The target was a bacterial DUF2190 family protein: MANNFIQPGQVLTLTAPAGGVVSGGGYLVGDLFAVALHKAEAGDAFEGQLTGVWSLPKTSAQAWTEGAKIYWDGSKATTVSTDNTLIGHAAAAAVNPSGTGLVRLSA

The starting binder was a nanobody, numbered sequentially along its chain: QVQLQESGGGLVQAGGSLRLSCTTSGRTFNILDDSWFRQAPGEEREFVGAILWFNGITYYADSVKGRFTISRDNAKNTFYLQMNSLKTEDTAVYYCAAQVLLDRSRLSYKIYWGQGTQVTVSS

Here is the predicted structure of the unmutated complex.
Amino acid sequence: MANNFIQPGQVLTLTAPAGGVVSGGGYLVGDLFAVALHKAEAGDAFEGQLTGVWSLPKTSAQAWTEGAKIYWDGSKATTVSTDNTLIGHAAAAAVNPSGTGLVRLSA
Amino acid sequence: QVQLQESGGGLVQAGGSLRLSCTTSGRTFNILDDSWFRQAPGEEREFVGAILWFNGITYYADSVKGRFTISRDNAKNTFYLQMNSLKTEDTAVYYCAAQVLLDRSRLSYKIYWGQGTQVTVSS
């Protein structure tokens, strides 16, 4: 193992944004997208998972193809890139309409 | 096999309220969300709102945000749509649905649908 290894990095301790976080919710901290592993109040530390496949709310009137680039609009996963943050790829296709999509995080 | 049945539809005057229920059976731990959709005559089925299974986060279409609330009673295998401040444009057949992960390895899922319940909002 190289001496400059610090940690695996799949989970980071991050600062909860305005409004706080709830377990299983998706949040941006700067340009990092993380799924909160527990509840935390705004400004407090939380453990954020940066990897894995997660079910997230999606733009409902939108079909996904397997492997499509997925962005976060502040509240939902979407294939629309404009003004949104890349968070990963569709781990499975999603029909139009549908409320939830499966996203592999990989930003 | 997941089965869903809506109830609570009917005729209501504009400004009124209704609560729809969706009773479920055959559910597993692999549920991703429970949701409500609606379809007016001549329109495509549109999303109304959903509740995520794991954490209970709810989210709604913009047209109903602030007026409709989704809740869940796991002991009764039932989830609800509370519709307040109803408008004539809310007239539709309302469907409940559940999105279920069928295969963790292949990440395949299916949406199971109820039969629908008519909601009519008169002026």

All structures and binding effects described here were predicted by computation, and none was measured.

The first mutant carried Y109K, in the binder's CDR3 loop, and its predicted effect on binding was neutral. The tyrosine had rested against target A93 and A94 and hydrogen-bonded to the backbone of both. Lysine kept the bond to A93 and leaned on target L102, which may have offset what it gave up. The starting design remained the running best.

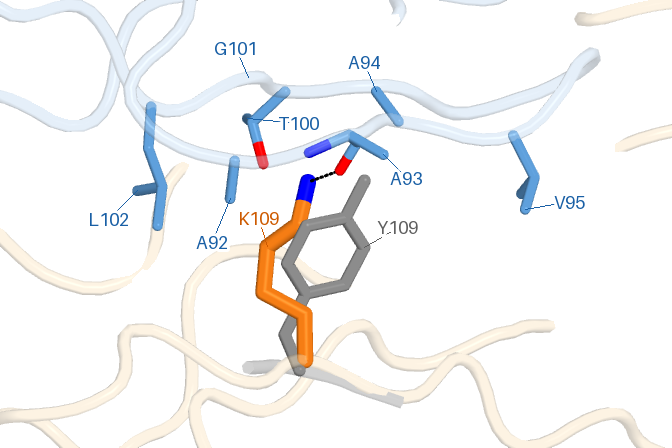
Y109K is shown near target A93, A94 and L102, with the old side chain in gray, the new one in orange and target residues in blue. Here and below, any dashes link polar atoms that lie close in one sampled model; the text follows the consensus of the predictions, so the two can differ.

With I57Q, in CDR2, the binder was predicted to bind the target no differently. Glutamine lay against target V22 as isoleucine had, suggesting that this contact did not require a fully hydrophobic side chain.

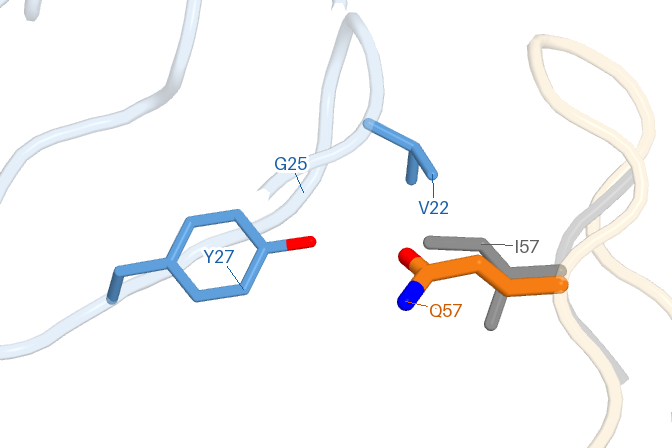
I57Q is shown beside target V22, G25 and Y27.

According to the structural model, I57M left binding essentially unaffected. Methionine also maintained the contact with target V22. Elsewhere, binder Y109 lost its packing with target A93 and its bond to the A94 backbone, at no evident cost.

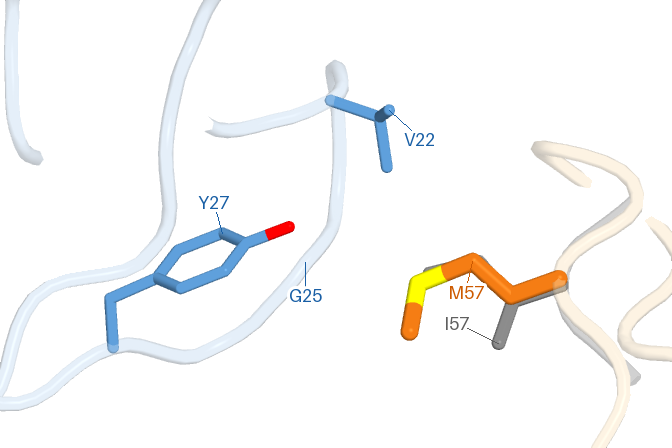
I57M is shown beside target V22, G25 and Y27.

The N55D mutant's predicted grip on the target was looser than that of the running best. In CDR2, the asparagine had hydrogen-bonded to the backbone of target S23 and G24, whereas aspartate only grazed S23 through G25. Aspartate is charged and lacks the amide's hydrogen-bond donor, so it plausibly suited this stretch of backbone poorly. Contacts also shifted at binder F47 and Y109, and the substitution was dropped.

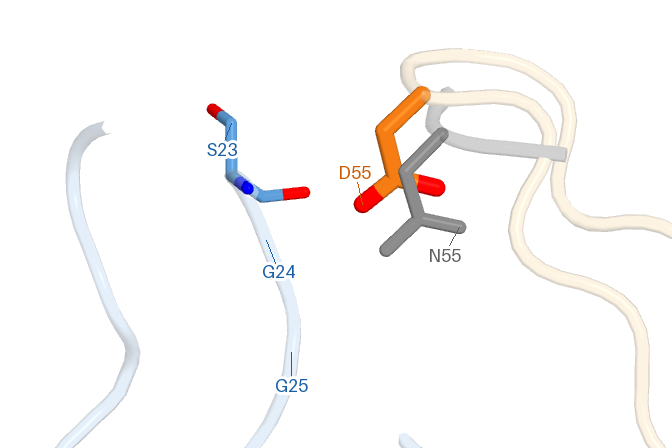
N55D is shown with target S23, G24 and G25.

In the model, L107M appeared to leave the binder worse at binding the target. This CDR3 leucine had sat against target A91 and L102. Methionine kept A91 but exchanged L102 for target V53, while binder Y109 picked up L102. The branched leucine may have fitted this hydrophobic patch better than the more flexible methionine.

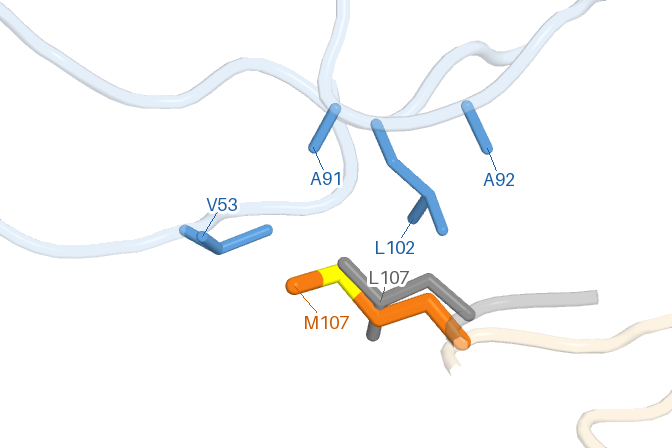
L107M is shown among target V53, A91, A92 and L102.

With L101P, in CDR3, predicted binding went down sharply. The leucine had only brushed target L102, so losing that contact hardly explained the result, and the mutant could not be placed reliably on the target. Proline restricts the backbone and removes its amide hydrogen, so it may have distorted the loop that presented binder Q99, L107 and Y109.

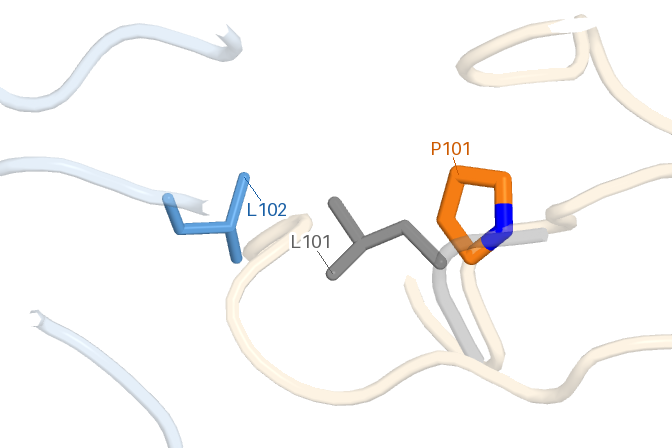
L101P is shown next to target L102.

The computed effect of Y109I on binding was negligible. Isoleucine gave up the tyrosine's backbone hydrogen bonds to target A93 and A94 and made only glancing contact with A93 and L102. Binder Q99 also lost its packing against target T100. The tyrosine's bonds therefore seemed dispensable, though removing them brought no gain here.

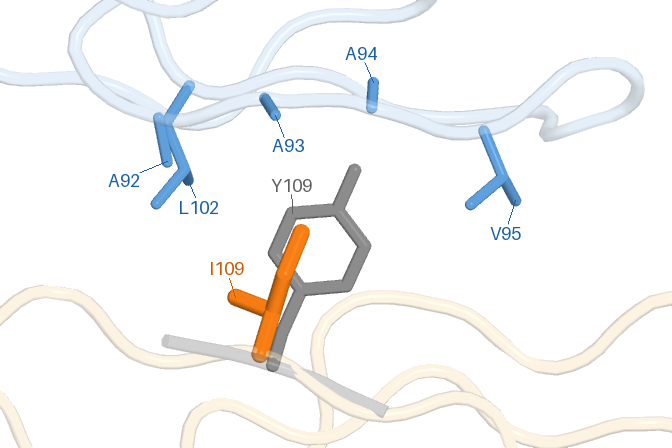
Y109I is shown with target A92 through V95 and L102.

Carrying I111P, in CDR3, the binder was expected to bind about as well as before. Isoleucine had touched target S98, and proline met target V95 instead, with some rearrangement at binder Q99 and Y109. Compared with position 101, this part of the loop apparently accommodated proline easily.

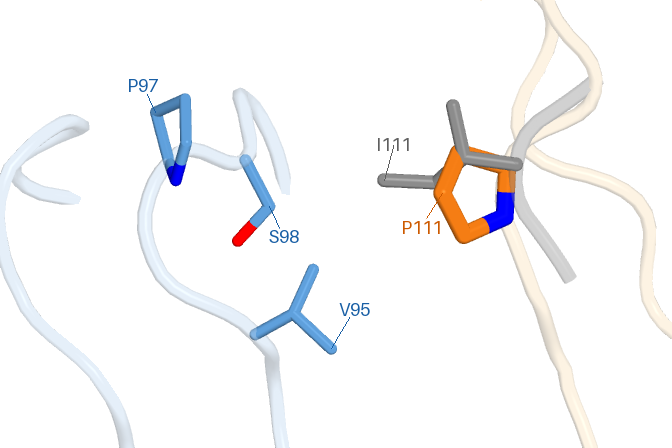
I111P is shown near target V95, P97 and S98.

According to the structural model, L32N, in CDR1, decreased binding. Leucine had made a hydrophobic contact with target L102, while asparagine found no lasting partner. Binder F47, Y59 and Q99 gained interactions around target G99 and T100, but Q99 and Y109 lost others. A nonpolar side chain seemed preferable here, and the starting design was still the running best.

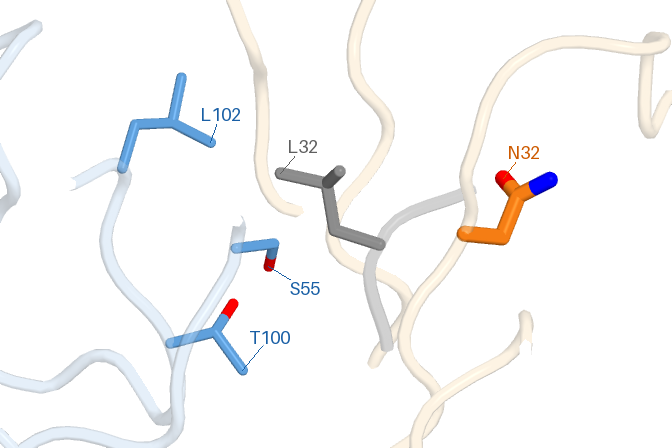
L32N is shown with target S55, T100 and L102.

The Y109L mutant's modelled grip was tighter than before. Leucine traded the tyrosine's interactions with target A93 and A94 for a seat against target L102. Binder L32 gained contact with target S55, while binder Q99 and L107 lost packing against target T100 and A91, respectively. Lysine had also reached L102 without benefit, and isoleucine had scarcely reached it, so the gain probably depended on both hydrophobicity and shape. This mutant became the running best.

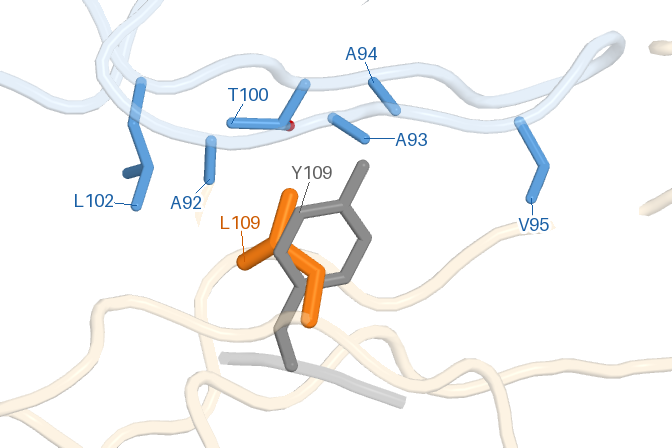
Y109L is shown with target A93, A94, T100 and L102.

Added to that design, I57L appeared in the model to leave the binder no better or worse. Leucine only skimmed target V22, where isoleucine had made firm contact. Together with the glutamine and methionine results, this suggested that little depended on the precise fit at position 57, and isoleucine stayed.

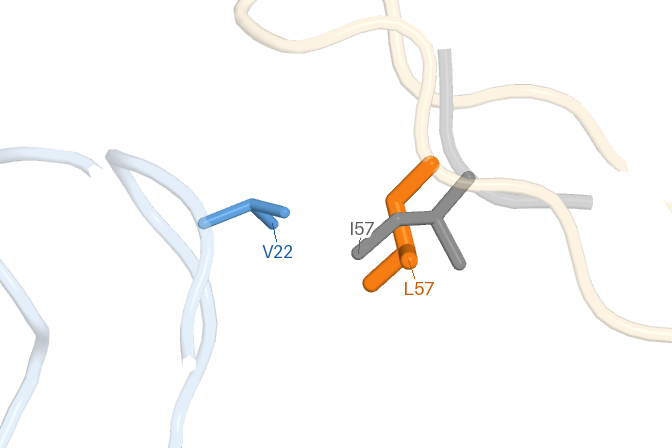
I57L is shown beside target V22.

With Q99Y, in CDR3, predicted binding went down. Glutamine had hydrogen-bonded to the backbone of target T100, and tyrosine replaced that bond with packing against S98 and T100. Binder I111 lost its contact with target S98, although binder F47, Y59 and L107 gained interactions. The added contacts apparently could not make up for a well-placed backbone bond, and glutamine was retained.

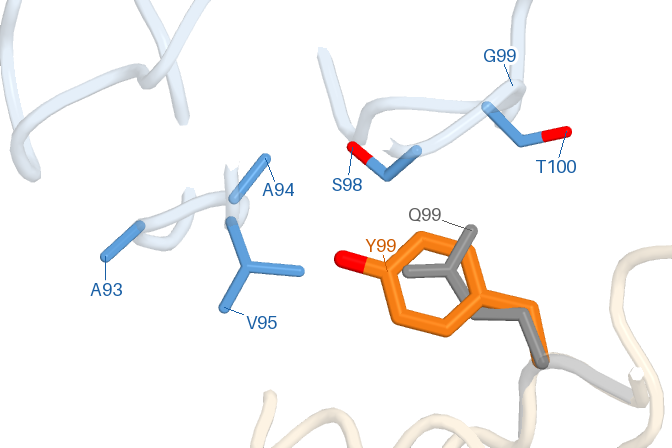
Q99Y is shown with target A93 through V95 and S98 through T100.

The predicted effect of N55S on binding was favorable. In the running best, the asparagine had hydrogen-bonded to the backbone of target S23, whereas serine nestled against target G24. Given the aspartate result, a small, uncharged side chain seemed to suit this spot, where glycine leaves the target's backbone exposed. N55S joined Y109L in the running best.

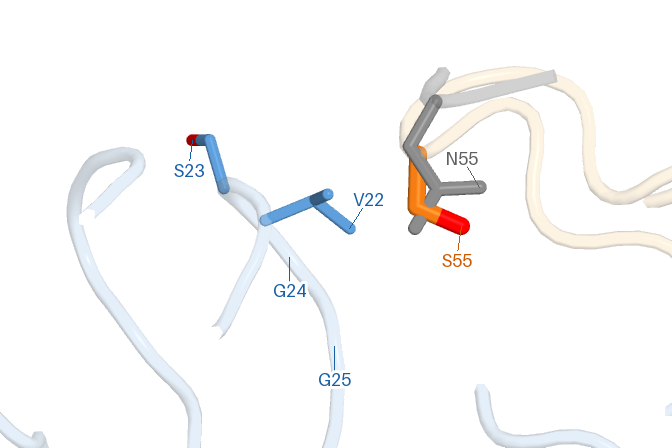
N55S is shown alongside target V22 through G25.

With D33G, in CDR1, the binder was predicted to bind the target far worse. The aspartate had lain against target T100 and hydrogen-bonded to both its backbone and its side chain. The mutant yielded no dependable bound structure, so its contacts were unknown. Glycine has no side chain to make such bonds and also loosens a loop, and either change could have contributed. The aspartate stayed.

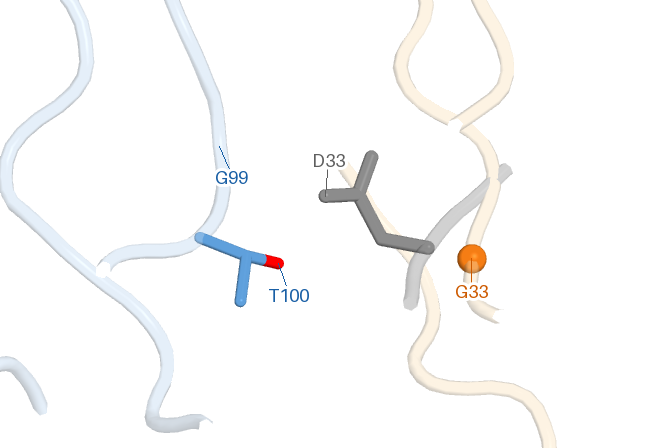
D33G is shown laid onto the earlier design's pose, near target G99 and T100.

According to the structural model, Y59W, in CDR2, left binding about the same. Tryptophan covered target P57, K76 and G99 as tyrosine had, but lacked its hydrogen bond to the G99 backbone. Binder L32 and L107 also lost touch with target T100 and L102, respectively. Aromatic packing may have mattered more here than the hydrogen bond, and the running best kept tyrosine.

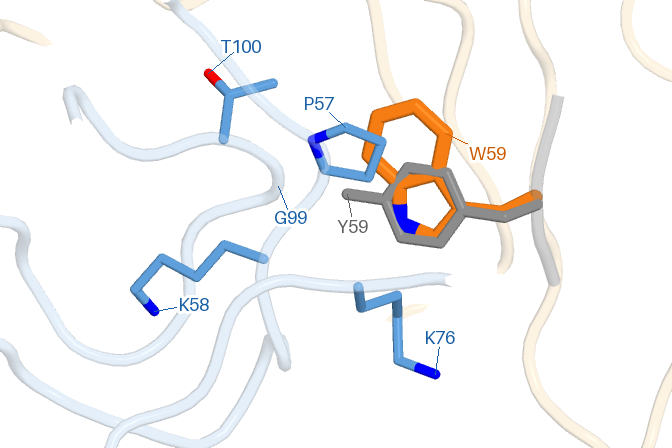
Y59W is shown among target P57, K58, K76, G99 and T100.

The L52M mutant's predicted grip was tighter than that of the running best. This CDR2 leucine had contacted only target P57, while methionine reached L56, P57 and T100. Binder Y59 also gained a hydrogen bond to the backbone of target K58. The longer, unbranched side chain probably filled the space between these target strands more completely, and the substitution was kept.

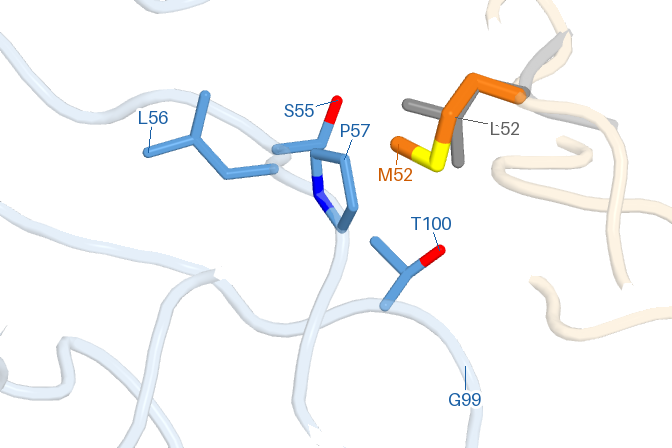
L52M is shown with target S55, L56, P57, G99 and T100.

The best design overall combined L52M, N55S and Y109L, had a confidently modelled interface, and was predicted to bind far better than the starting nanobody: QVQLQESGGGLVQAGGSLRLSCTTSGRTFNILDDSWFRQAPGEEREFVGAIMWFSGITYYADSVKGRFTISRDNAKNTFYLQMNSLKTEDTAVYYCAAQVLLDRSRLSLKIYWGQGTQVTVSS

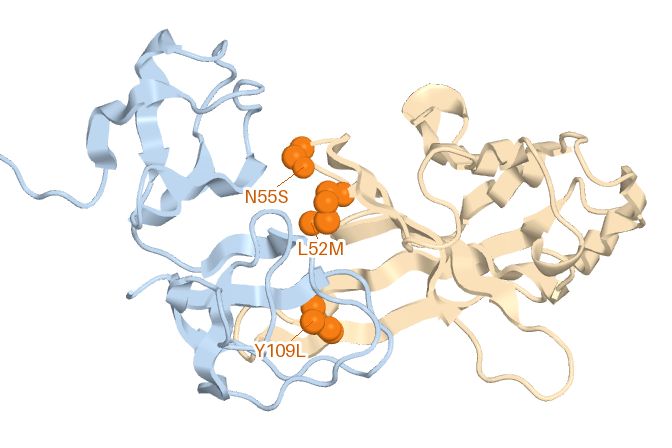
The final complex is shown with the target in pale blue, the binder in pale orange, and the side chains from L52M, N55S and Y109L as orange spheres.

Taken together, the predictions favored a binder that anchored target T100 with hydrogen bonds from D33 and Q99 and surrounded that anchor with nonpolar contacts. On the binder, these came from methionine at 52 reaching target L56, P57 and T100, an aromatic residue at 59 over target P57 and G99, leucine at 32 beside target S55 and T100, and leucines at 107 and 109 against target L102. They also favored a small, neutral serine at binder position 55 against target G24, while positions 57 and 111 tolerated the substitutions tried. The changes to avoid in the binder, by these predictions, were aspartate at 55, asparagine at 32, tyrosine at 99, methionine at 107 and, above all, glycine at 33 or proline at 101.